# Mutating a nanobody against an Imm61 family immunity protein

The target is an Imm61 family immunity protein from Sinomonas albida.

Target sequence: MGPDVFEPDVAAWVGRDGLSVDRDASSGRVVVQDSGGEIRFFLNSLPGGSITVTKSERSGTEQWECDLASTDALNHYFVELCGNSVRLREGLPGRLTFSIRMADIAPHASLRVVPGFENEELRREELTLNGSVVGVFKAWGSDSHWGVKASQYCSVSVKVLMDAYLSGDGAPFGLR

Starting nanobody, numbered sequentially rather than by an antibody scheme: EVQLVESGGGLVQAGGSLRLSCVASGIGANLDFMAWYRQPPGNERDWVATIRFNRLIYADSVKGRFTVSRDNAKNTLYLQMNSLEPEDTATYYCWDVQREIWGQGTLVTVSS

A model of the two together, with the target as the first chain:
């Protein structure tokens, strides 16, 4: 797996957030990191073509962030991750946010608790959207589902999502 | 293959009301994520309102005056426009956000 897993526009987007897409010298993995290397996101290839994203801070151990079923899911994930920082750097007002509450899940999406990760404090949920697995995301408490968030930003093209982040009013999603 | 056709535009005096319709047709058409935009003469296209899954979202300039609704049985999106002002004069478009399809537009003219 190489840095070309990112679409050129998404790689540029990550750069507008002040991050870089590099190769980690010690592991050979793709890494998305700040200029000081204090925060690093590692892309871990899995059998079957999915990608696990792990995160480390300068002196900390890698922590699981999500599993993404495709490069399309990966590109959506990083557009959303960087999006509000890109807005801020462009001088745009407000933030574009996505609900994490189950009632706001996108149509034709569902979440399934991953076996072995049922504990409220460590729960992981697999998102299916339009019959295809998108990834596995964190869940917390009774109604906090990062898979719901992903169902919303993955329901449109990367172009529509990026355009929304670059619009003054966050259309068509609107600002919070 | 989805098509969107707006209607209901016309001339109206300030303070008046109009209801616009957007009929979606074709295989796969649905109203899950739809938006209204408008383009004033000589200007850029501005967002008006969105119906997104279970939520209605409005631009600040139309809150309290405009209402979006839909009739899924007729595959029709509506925009009820009340207390119209000359600044509301524009061609109004509906947009299927997920399919990235625009209608051809309907002209609304608000006279003083």
């Amino acid at each position: 797996m190489g840095p070309d897993v990112f679409e050129p526009d998404v790689a540029a987007w990550v750069g507008r957030d002040g991050l870089s897409v590099d190769r980690d010298a010690s592991s050979g993995r793709v890494v998305v990191q700040d200029s000081g290397g204090e925060i690093r996101f590692f892309l871990n290839s899995l059998p079957g073509g999915s990608i696990t994203v792990t995160k480390s801070e300068r002196s900390g151990t890698e922590q699981w962030e999500c599993d993404l079923a495709s490069t399309d899911a990966l590109n959506h994930y990083f557009v959303e991750l960087c999006g509000n920082s890109v807005r801020l750097r462009e001088g745009l007002p407000g933030r574009l946010t996505f609900s994490i509450r189950m009632a706001d899940i996108a149509p034709h999406a569902s979440l399934r608790v991953v076996p072995g990760f049922e504990n409220e404090e460590l729960r992981r949920e697999e998102l299916t959207l339009n019959g295809s697995v998108v990834g596995v995301f964190k869940a917390w408490g009774s109604d906090s589902h990062w898979g719901v968030k992903a169902s919303q930003y993955c329901s449109v093209s990367v172009k529509v999502l990026m355009d929304a982040y670059l619009s003054g009013d966050g259309a068509p999603f609107g600002l919070r | 293959e989805v098509q969107l056709v707006e209607s209901g535009g016309g001339l109206v005096q300030a303070g008046g009301s109009l209801r616009l319709s957007c009929v979606a047709s074709g295989i796969g058409a649905n109203l899950d994520f739809m938006a209204w935009y408008r383009q004033p003469p000589g200007n850029e296209r501005d967002w008006v309102a969105t119906i997104r899954f279970n939520r209605l979202i409005y631009a600040d300039s139309v809150k309290g005056r405009f209402t979006v609704s839909r009739d899924n049985a007729k595959n029709t999106l509506y925009l009820q426009m009340n207390s119209l002002e000359p600044e509301d004069t524009a061609t109004y478009y509906c947009w299927d956000v997920q399919r990235e399809i625009w209608g051809q537009g309907t002209l609304v003219t608000v006279s003083s």

Every structure here, and every gain, loss or tie in binding, is computed rather than measured.

## Tryptophan 95 to phenylalanine

Trp95, in the binder's CDR3, rests against target Val160 and Pro172. Changing it to phenylalanine may make the binder less potent than the parent sequence, the best design so far and for now the starting nanobody. The mutant has no reliable placement on the target and is dropped. A single ring may be too small to cover both nonpolar residues.

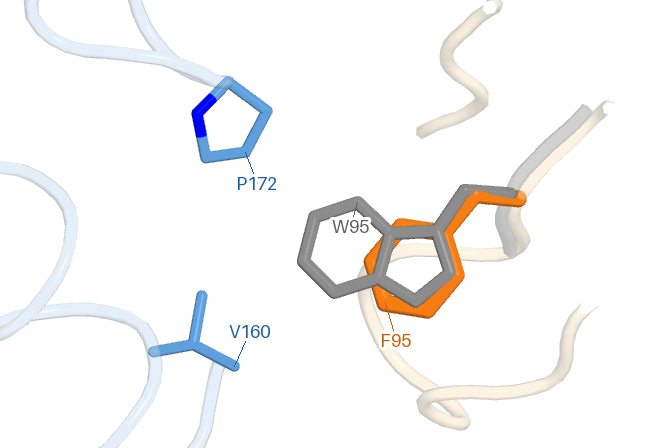
Tryptophan 95 to phenylalanine beside target Val160 and Pro172, with the old side chain gray, the new one orange and target residues blue. Each close-up shows one of several predicted models, with close polar atoms joined by dashes; the text follows the consensus of the predictions, so the two can differ.

## Phenylalanine 33 to glutamate

The binder's Phe33, in CDR1, lies against target Val156, Pro172 and Phe173. For the glutamate mutant, predicted affinity stays about level, and the parent sequence is retained. The nanobody docks differently, with Glu33 just grazing target Arg95, so the tie does not show that the original nonpolar patch accepts a charge.

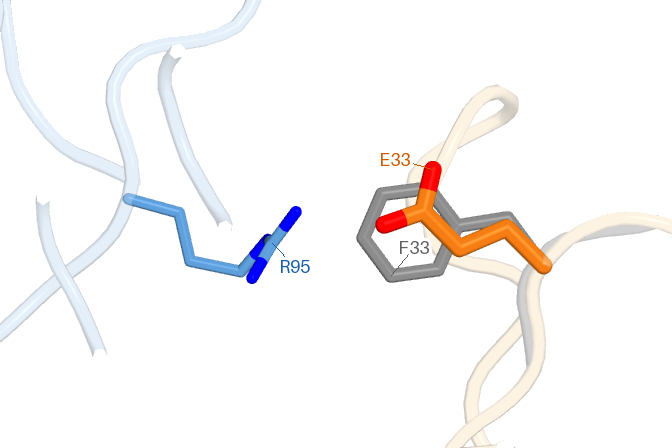
Phenylalanine 33 to glutamate near target Arg95, with the old binder laid onto the new pose.

## Phenylalanine 53 to methionine

In CDR2, binder Phe53 leans on target Ala106 and Pro107. For methionine here, the model expects binding to fall. No dependable pose emerges, and the mutation is discarded. Aromatic rings stack well on proline, and a flexible chain probably replaces that flat face poorly.

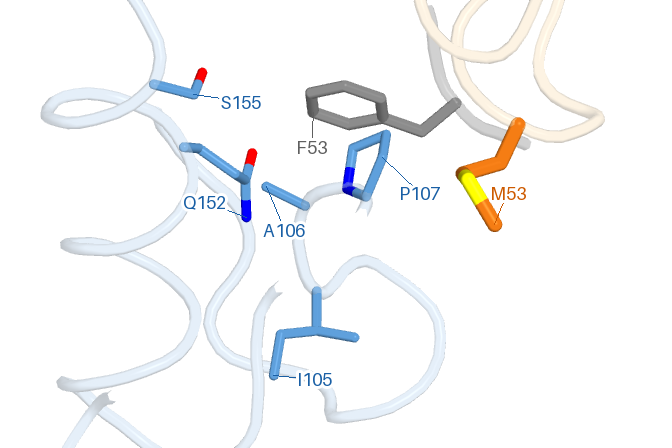
Phenylalanine 53 to methionine among target Ile105, Ala106, Pro107, Gln152 and Ser155.

## Aspartate 32 to isoleucine and glutamate 100 to leucine

Binder Asp32, in CDR1, touches target Pro107, while Glu100, in CDR3, hydrogen-bonds to target Ser157 and rests on Val160. Isoleucine at 32 with leucine at 100 may leave the binder far less potent than the parent sequence. The docking is uncertain, and neither mutation is kept. Both swap a carboxylate for a hydrocarbon, but this mutant cannot separate their effects.

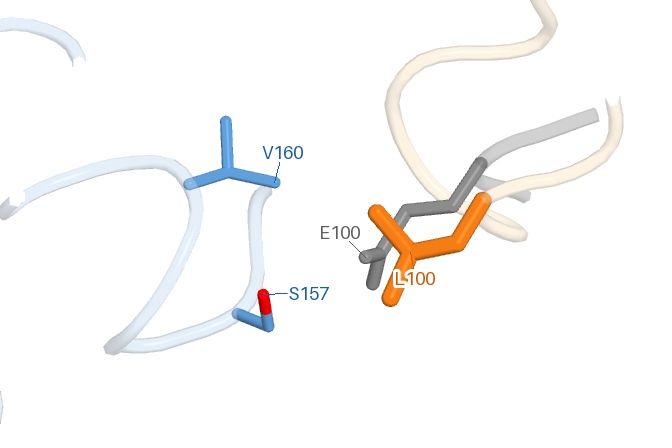
Glutamate 100 to leucine beside target Ser157 and Val160.

## Phenylalanine 33 to leucine and glutamate 100 to serine

Binder Phe33 covers target Val156, Pro172 and Phe173, and Glu100 reaches Ser157 and Val160. With leucine at 33 and serine at 100, predicted affinity falls sharply. The model cannot settle on a complex, and the parent sequence stands. Serine may be too short to reach Ser157, though either mutation could be responsible.

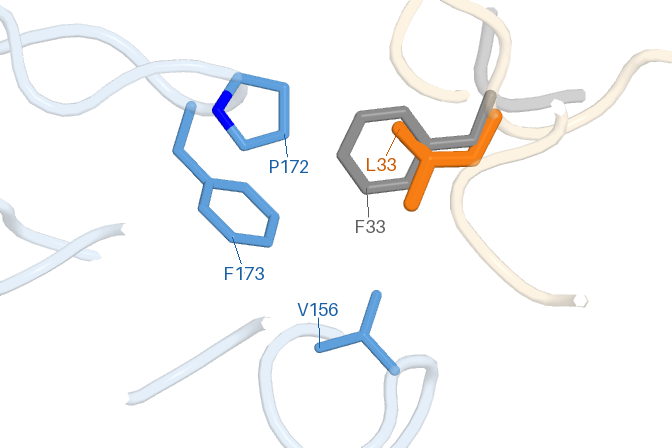
Phenylalanine 33 to leucine near target Val156, Pro172 and Phe173.

## Glutamine 98 to phenylalanine

Gln98, in the binder's CDR3, hydrogen-bonds to the backbone of target Ser155. For phenylalanine, the model expects binding to drop steeply. The mutant finds no convincing pose and is set aside. A phenyl ring cannot replace that bond, and may bury a polar backbone group without a partner.

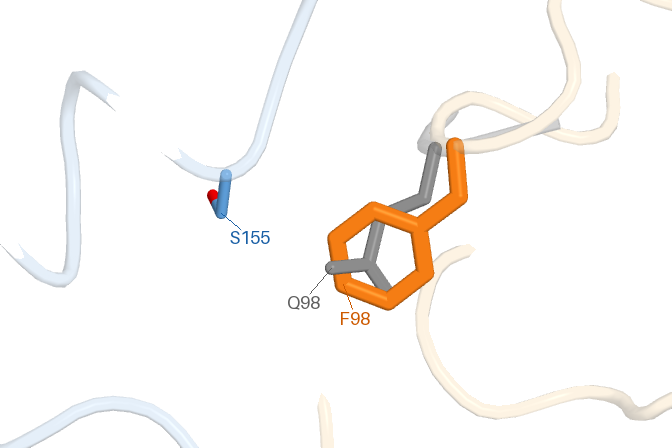
Glutamine 98 to phenylalanine beside target Ser155.

## Glutamate 100 to leucine

Now binder Glu100, which contacts target Ser157 and Val160, changes alone. Leucine may make the binder much less potent than the parent sequence. Its placement is unreliable, so glutamate stays. Leucine could in principle cover Val160, which suggests that the polar link to Ser157 is what is missed. This mutation alone could account for the earlier loss alongside Ile32.

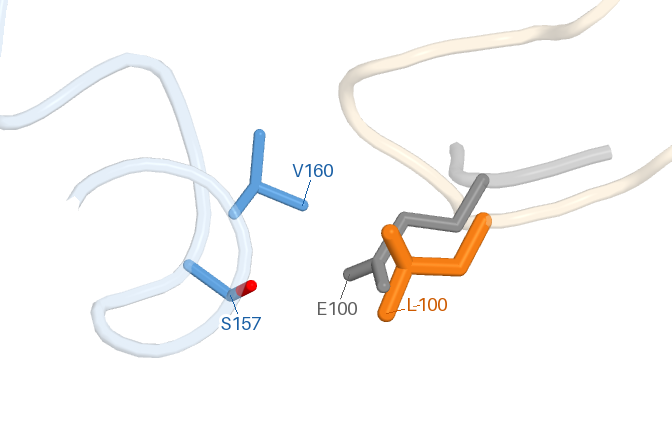
Glutamate 100 to leucine, made alone, near target Ser157 and Val160.

## Aspartate 32 to glutamate

Binder Asp32 sits against target Pro107. For the glutamate mutant, predicted affinity rises, and it becomes the parent sequence. Glu32 keeps the proline contact and adds a hydrogen bond to target His108, probably because the extra methylene extends its reach. Elsewhere, the binder's framework Trp47 gains contact with target Pro172, and its Phe53 with Gln152.

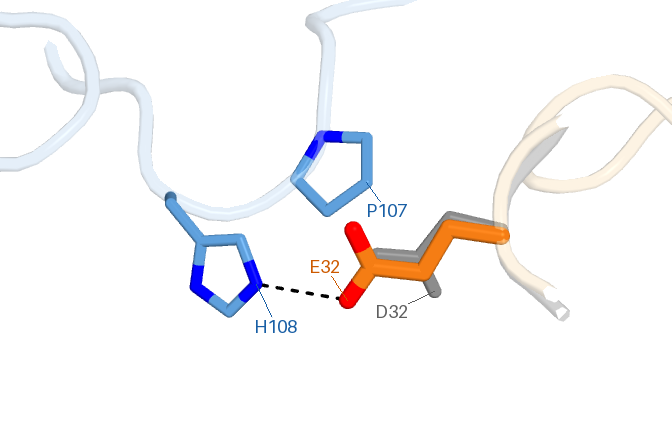
Aspartate 32 to glutamate beside target Pro107 and His108.

## Glutamine 98 to phenylalanine, with Glu32 present

Binder Gln98, partner to the backbone of target Ser155, is mutated in the new parent sequence. For phenylalanine, the model expects binding to fall a long way. Again there is no trustworthy pose, and glutamine is retained. The gain in CDR1 apparently cannot offset losing this hydrogen bond.

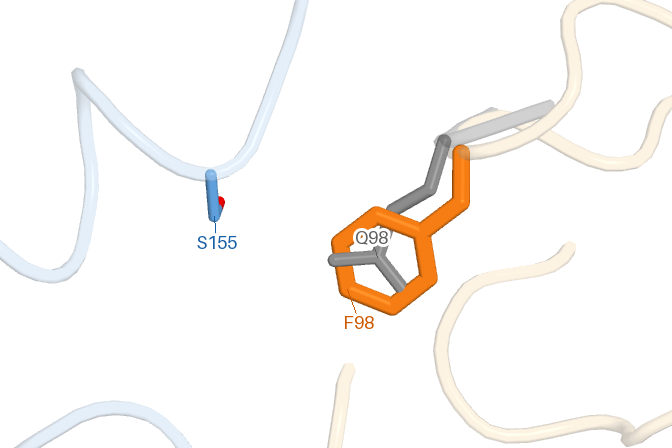
Glutamine 98 to phenylalanine near target Ser155.

## Arginine 52 to serine and glutamate 100 to threonine

The binder's Arg52, in CDR2, hydrogen-bonds to target Gln152 and lies on Phe173, while Glu100 meets Ser157 and Val160. Serine at 52 with threonine at 100 may render the binder far less potent, and the parent sequence stands. Ser52 makes no lasting contact, and Thr100 only brushes Val160. Binder Phe33, Trp47 and Phe53 also lose touch with target Pro172, Gly174 and Gln152, respectively. Both replacements look too short, but the loss cannot be assigned to either.

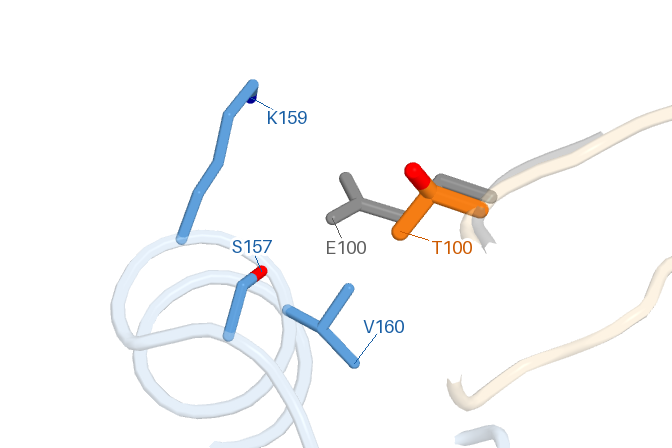
Glutamate 100 to threonine near target Ser157, Lys159 and Val160.

## Valine 97 to isoleucine

Val97, in the binder's CDR3, nestles against target Pro172. For the isoleucine mutant, predicted affinity falls sharply. No reliable complex is found, and valine stays. The mutation adds just one carbon, suggesting a tight fit where several binder side chains converge on the proline.

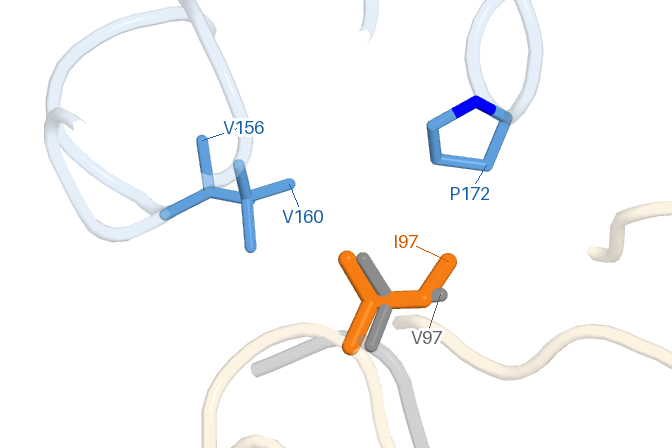
Valine 97 to isoleucine among target Val156, Val160 and Pro172.

## Phenylalanine 53 to leucine

Binder Phe53 now touches target Ala106, Pro107 and Gln152. For leucine, the model expects binding to weaken greatly. The docking is again uncertain, and the mutation is dropped. Taken with the methionine mutant, this suggests that the site wants an aromatic face and that hydrophobicity alone is insufficient.

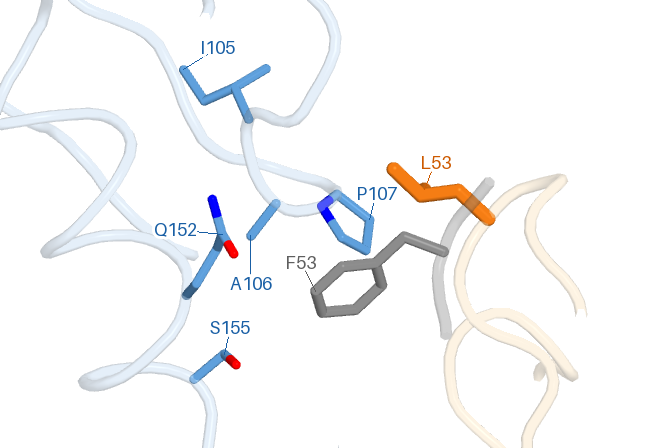
Phenylalanine 53 to leucine among target Ile105, Ala106, Pro107, Gln152 and Ser155.

## Glutamate 32 to tyrosine and threonine 50 to valine

Binder Glu32 contacts target Pro107 and His108. Thr50, in CDR2, rests on target Pro172 and hydrogen-bonds to its backbone. Tyrosine at 32 with valine at 50 may leave the binder much less potent than the parent sequence. The pair yields no dependable pose and is discarded. Valine lacks threonine's hydroxyl and tyrosine replaces an acid with a bulky ring, so either could be the cause.

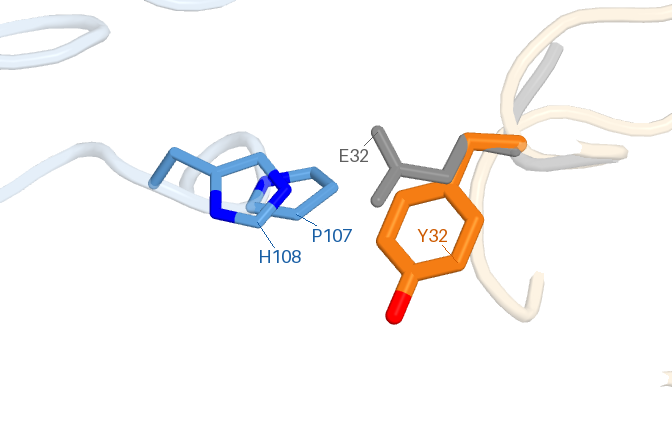
Glutamate 32 to tyrosine near target Pro107 and His108, with the mutant laid onto the earlier design's pose.

## Glutamate 32 to leucine

Binder Glu32 lies on target Pro107 and hydrogen-bonds to His108. For the leucine mutant, predicted affinity drops steeply, so the parent sequence is unchanged. Leu32 still touches Pro107, but the bond is gone and the nanobody shifts. The starting aspartate also lacked that bond, so a preference for an acidic or polar side chain is the likelier explanation.

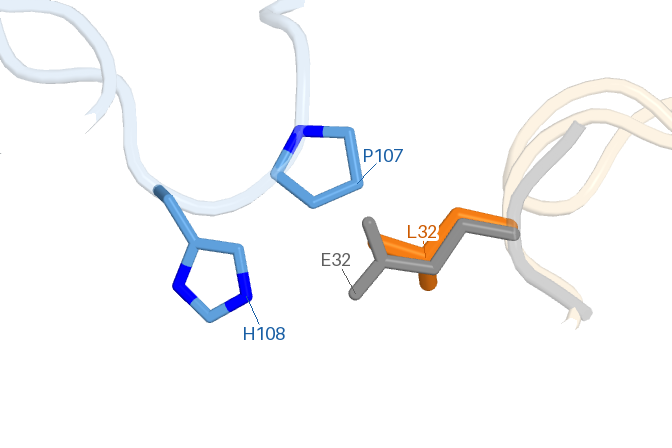
Glutamate 32 to leucine beside target Pro107 and His108.

## Arginine 52 to leucine

Binder Arg52 hydrogen-bonds to target Gln152 and lies along Phe173. For leucine, the model expects binding to rise, and this mutant becomes the parent sequence. Leu52 gives up the bond and only skims Phe173, but binder Ile57 now meets that ring. A compact hydrophobic residue may let CDR2 settle around it without the cost of burying a charge. The serine tried earlier would offer little nonpolar surface.

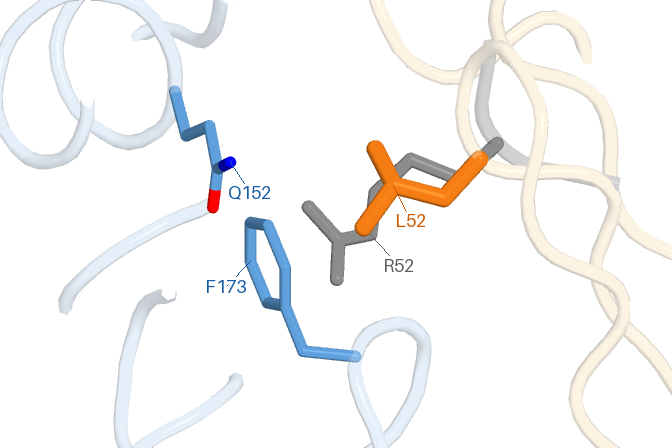
Arginine 52 to leucine near target Gln152 and Phe173.

## Isoleucine 57 to tyrosine

Ile57, in the binder's CDR2, sits against target Phe173. Tyrosine may make the binder far less potent than the parent sequence, and it is not kept. Tyr57 hardly reaches Phe173, although binder Arg55 gains a salt bridge to target Asp104. The larger ring probably fits poorly, and the new bridge does not appear to compensate.

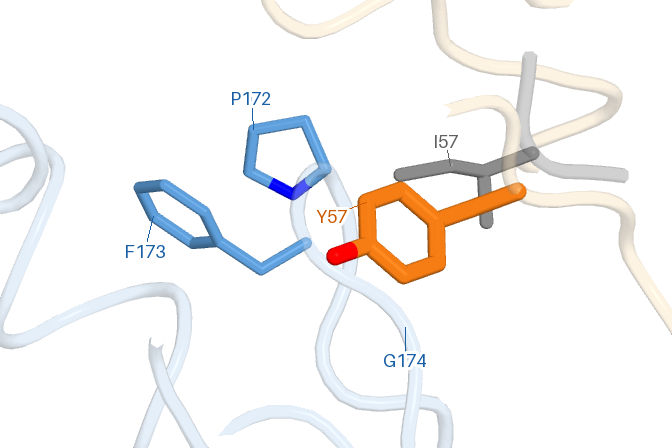
Isoleucine 57 to tyrosine near target Pro172, Phe173 and Gly174.

## Arginine 55 to glutamine

The binder's Arg55, in CDR2, lies near another positive charge, target Arg176. For the glutamine mutant, predicted affinity rises, making it the parent sequence. Gln55 rests against target Asp104 and hydrogen-bonds to Gln152. Binder Leu52 now sits properly on target Phe173, and Phe53 gains Ser155. The neutral amide likely helps by removing repulsion and supplying the partner that Gln152 lost with Arg52.

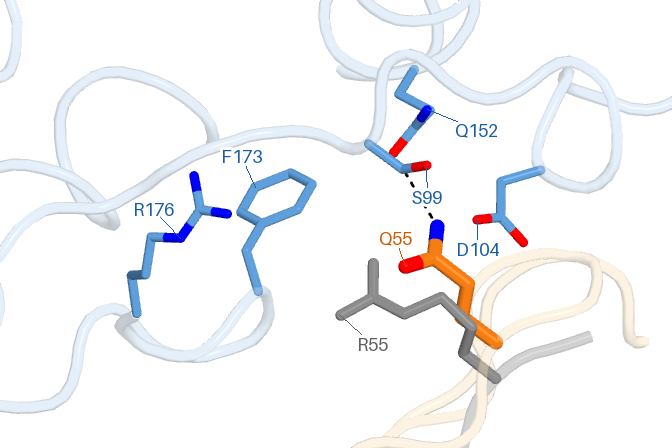
Arginine 55 to glutamine among target Ser99, Asp104, Gln152, Phe173 and Arg176.

## Glutamate 32 to aspartate and phenylalanine 33 to isoleucine

Binder Glu32 contacts target Pro107 and His108, and Phe33 has been lying against the patch around Val156 and Phe173. For aspartate at 32 with isoleucine at 33, the model expects binding to rise, and both mutations are carried forward. Asp32 only grazes Pro107 and His108, Ile33 only grazes Ser155 and Val156, and binder Trp47 loses target Asp169. These lighter contacts do not explain the gain, and neither mutation can be credited alone.

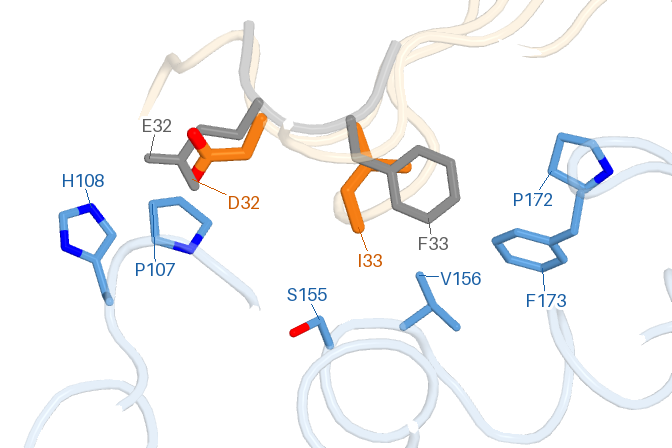
Glutamate 32 to aspartate and phenylalanine 33 to isoleucine near target Pro107, His108, Ser155, Val156, Pro172 and Phe173.

## What the target wants from a binder

That last mutant is the best overall, with a confidently modelled interface and far stronger predicted binding than the starting nanobody. It carries Ile33, Leu52 and Gln55, with position 32 back at aspartate.

Final sequence: EVQLVESGGGLVQAGGSLRLSCVASGIGANLDIMAWYRQPPGNERDWVATILFNQLIYADSVKGRFTVSRDNAKNTLYLQMNSLEPEDTATYYCWDVQREIWGQGTLVTVSS

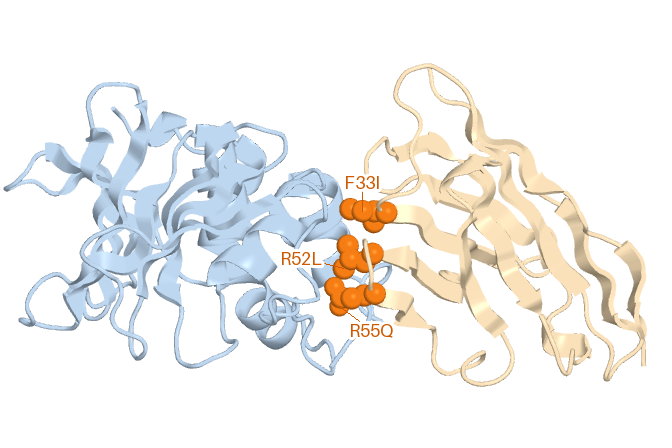
The whole final complex, with the target pale blue, the binder pale orange and side chains that differ from the start as orange spheres.

The predictions favor close nonpolar packing around target Pro172 and Phe173. Binder Trp47, Thr50, Trp95 and Val97 surround the proline, while the aliphatic Leu52 and Ile57 meet the phenylalanine. Size seems to matter, since a smaller ring at 95 and larger residues at 97 and 57 all lower predicted binding. Over target Ala106 and Pro107, an aromatic ring at binder position 53 is preferred to methionine or leucine.

Around this core, the predictions favor polar side chains that reach their partners: binder Gln98 to the backbone of target Ser155, Glu100 to Ser157, and a neutral Gln55 to Gln152. Thr50 also bonds to the Pro172 backbone, though neither it nor Trp47 is tested alone. Position 32 does best with an acid, and position 33 need not be aromatic. The modelled results argue against hydrophobic replacements at 32, 98 and 100, and against arginine at 52 or at 55, where it approaches target Arg176.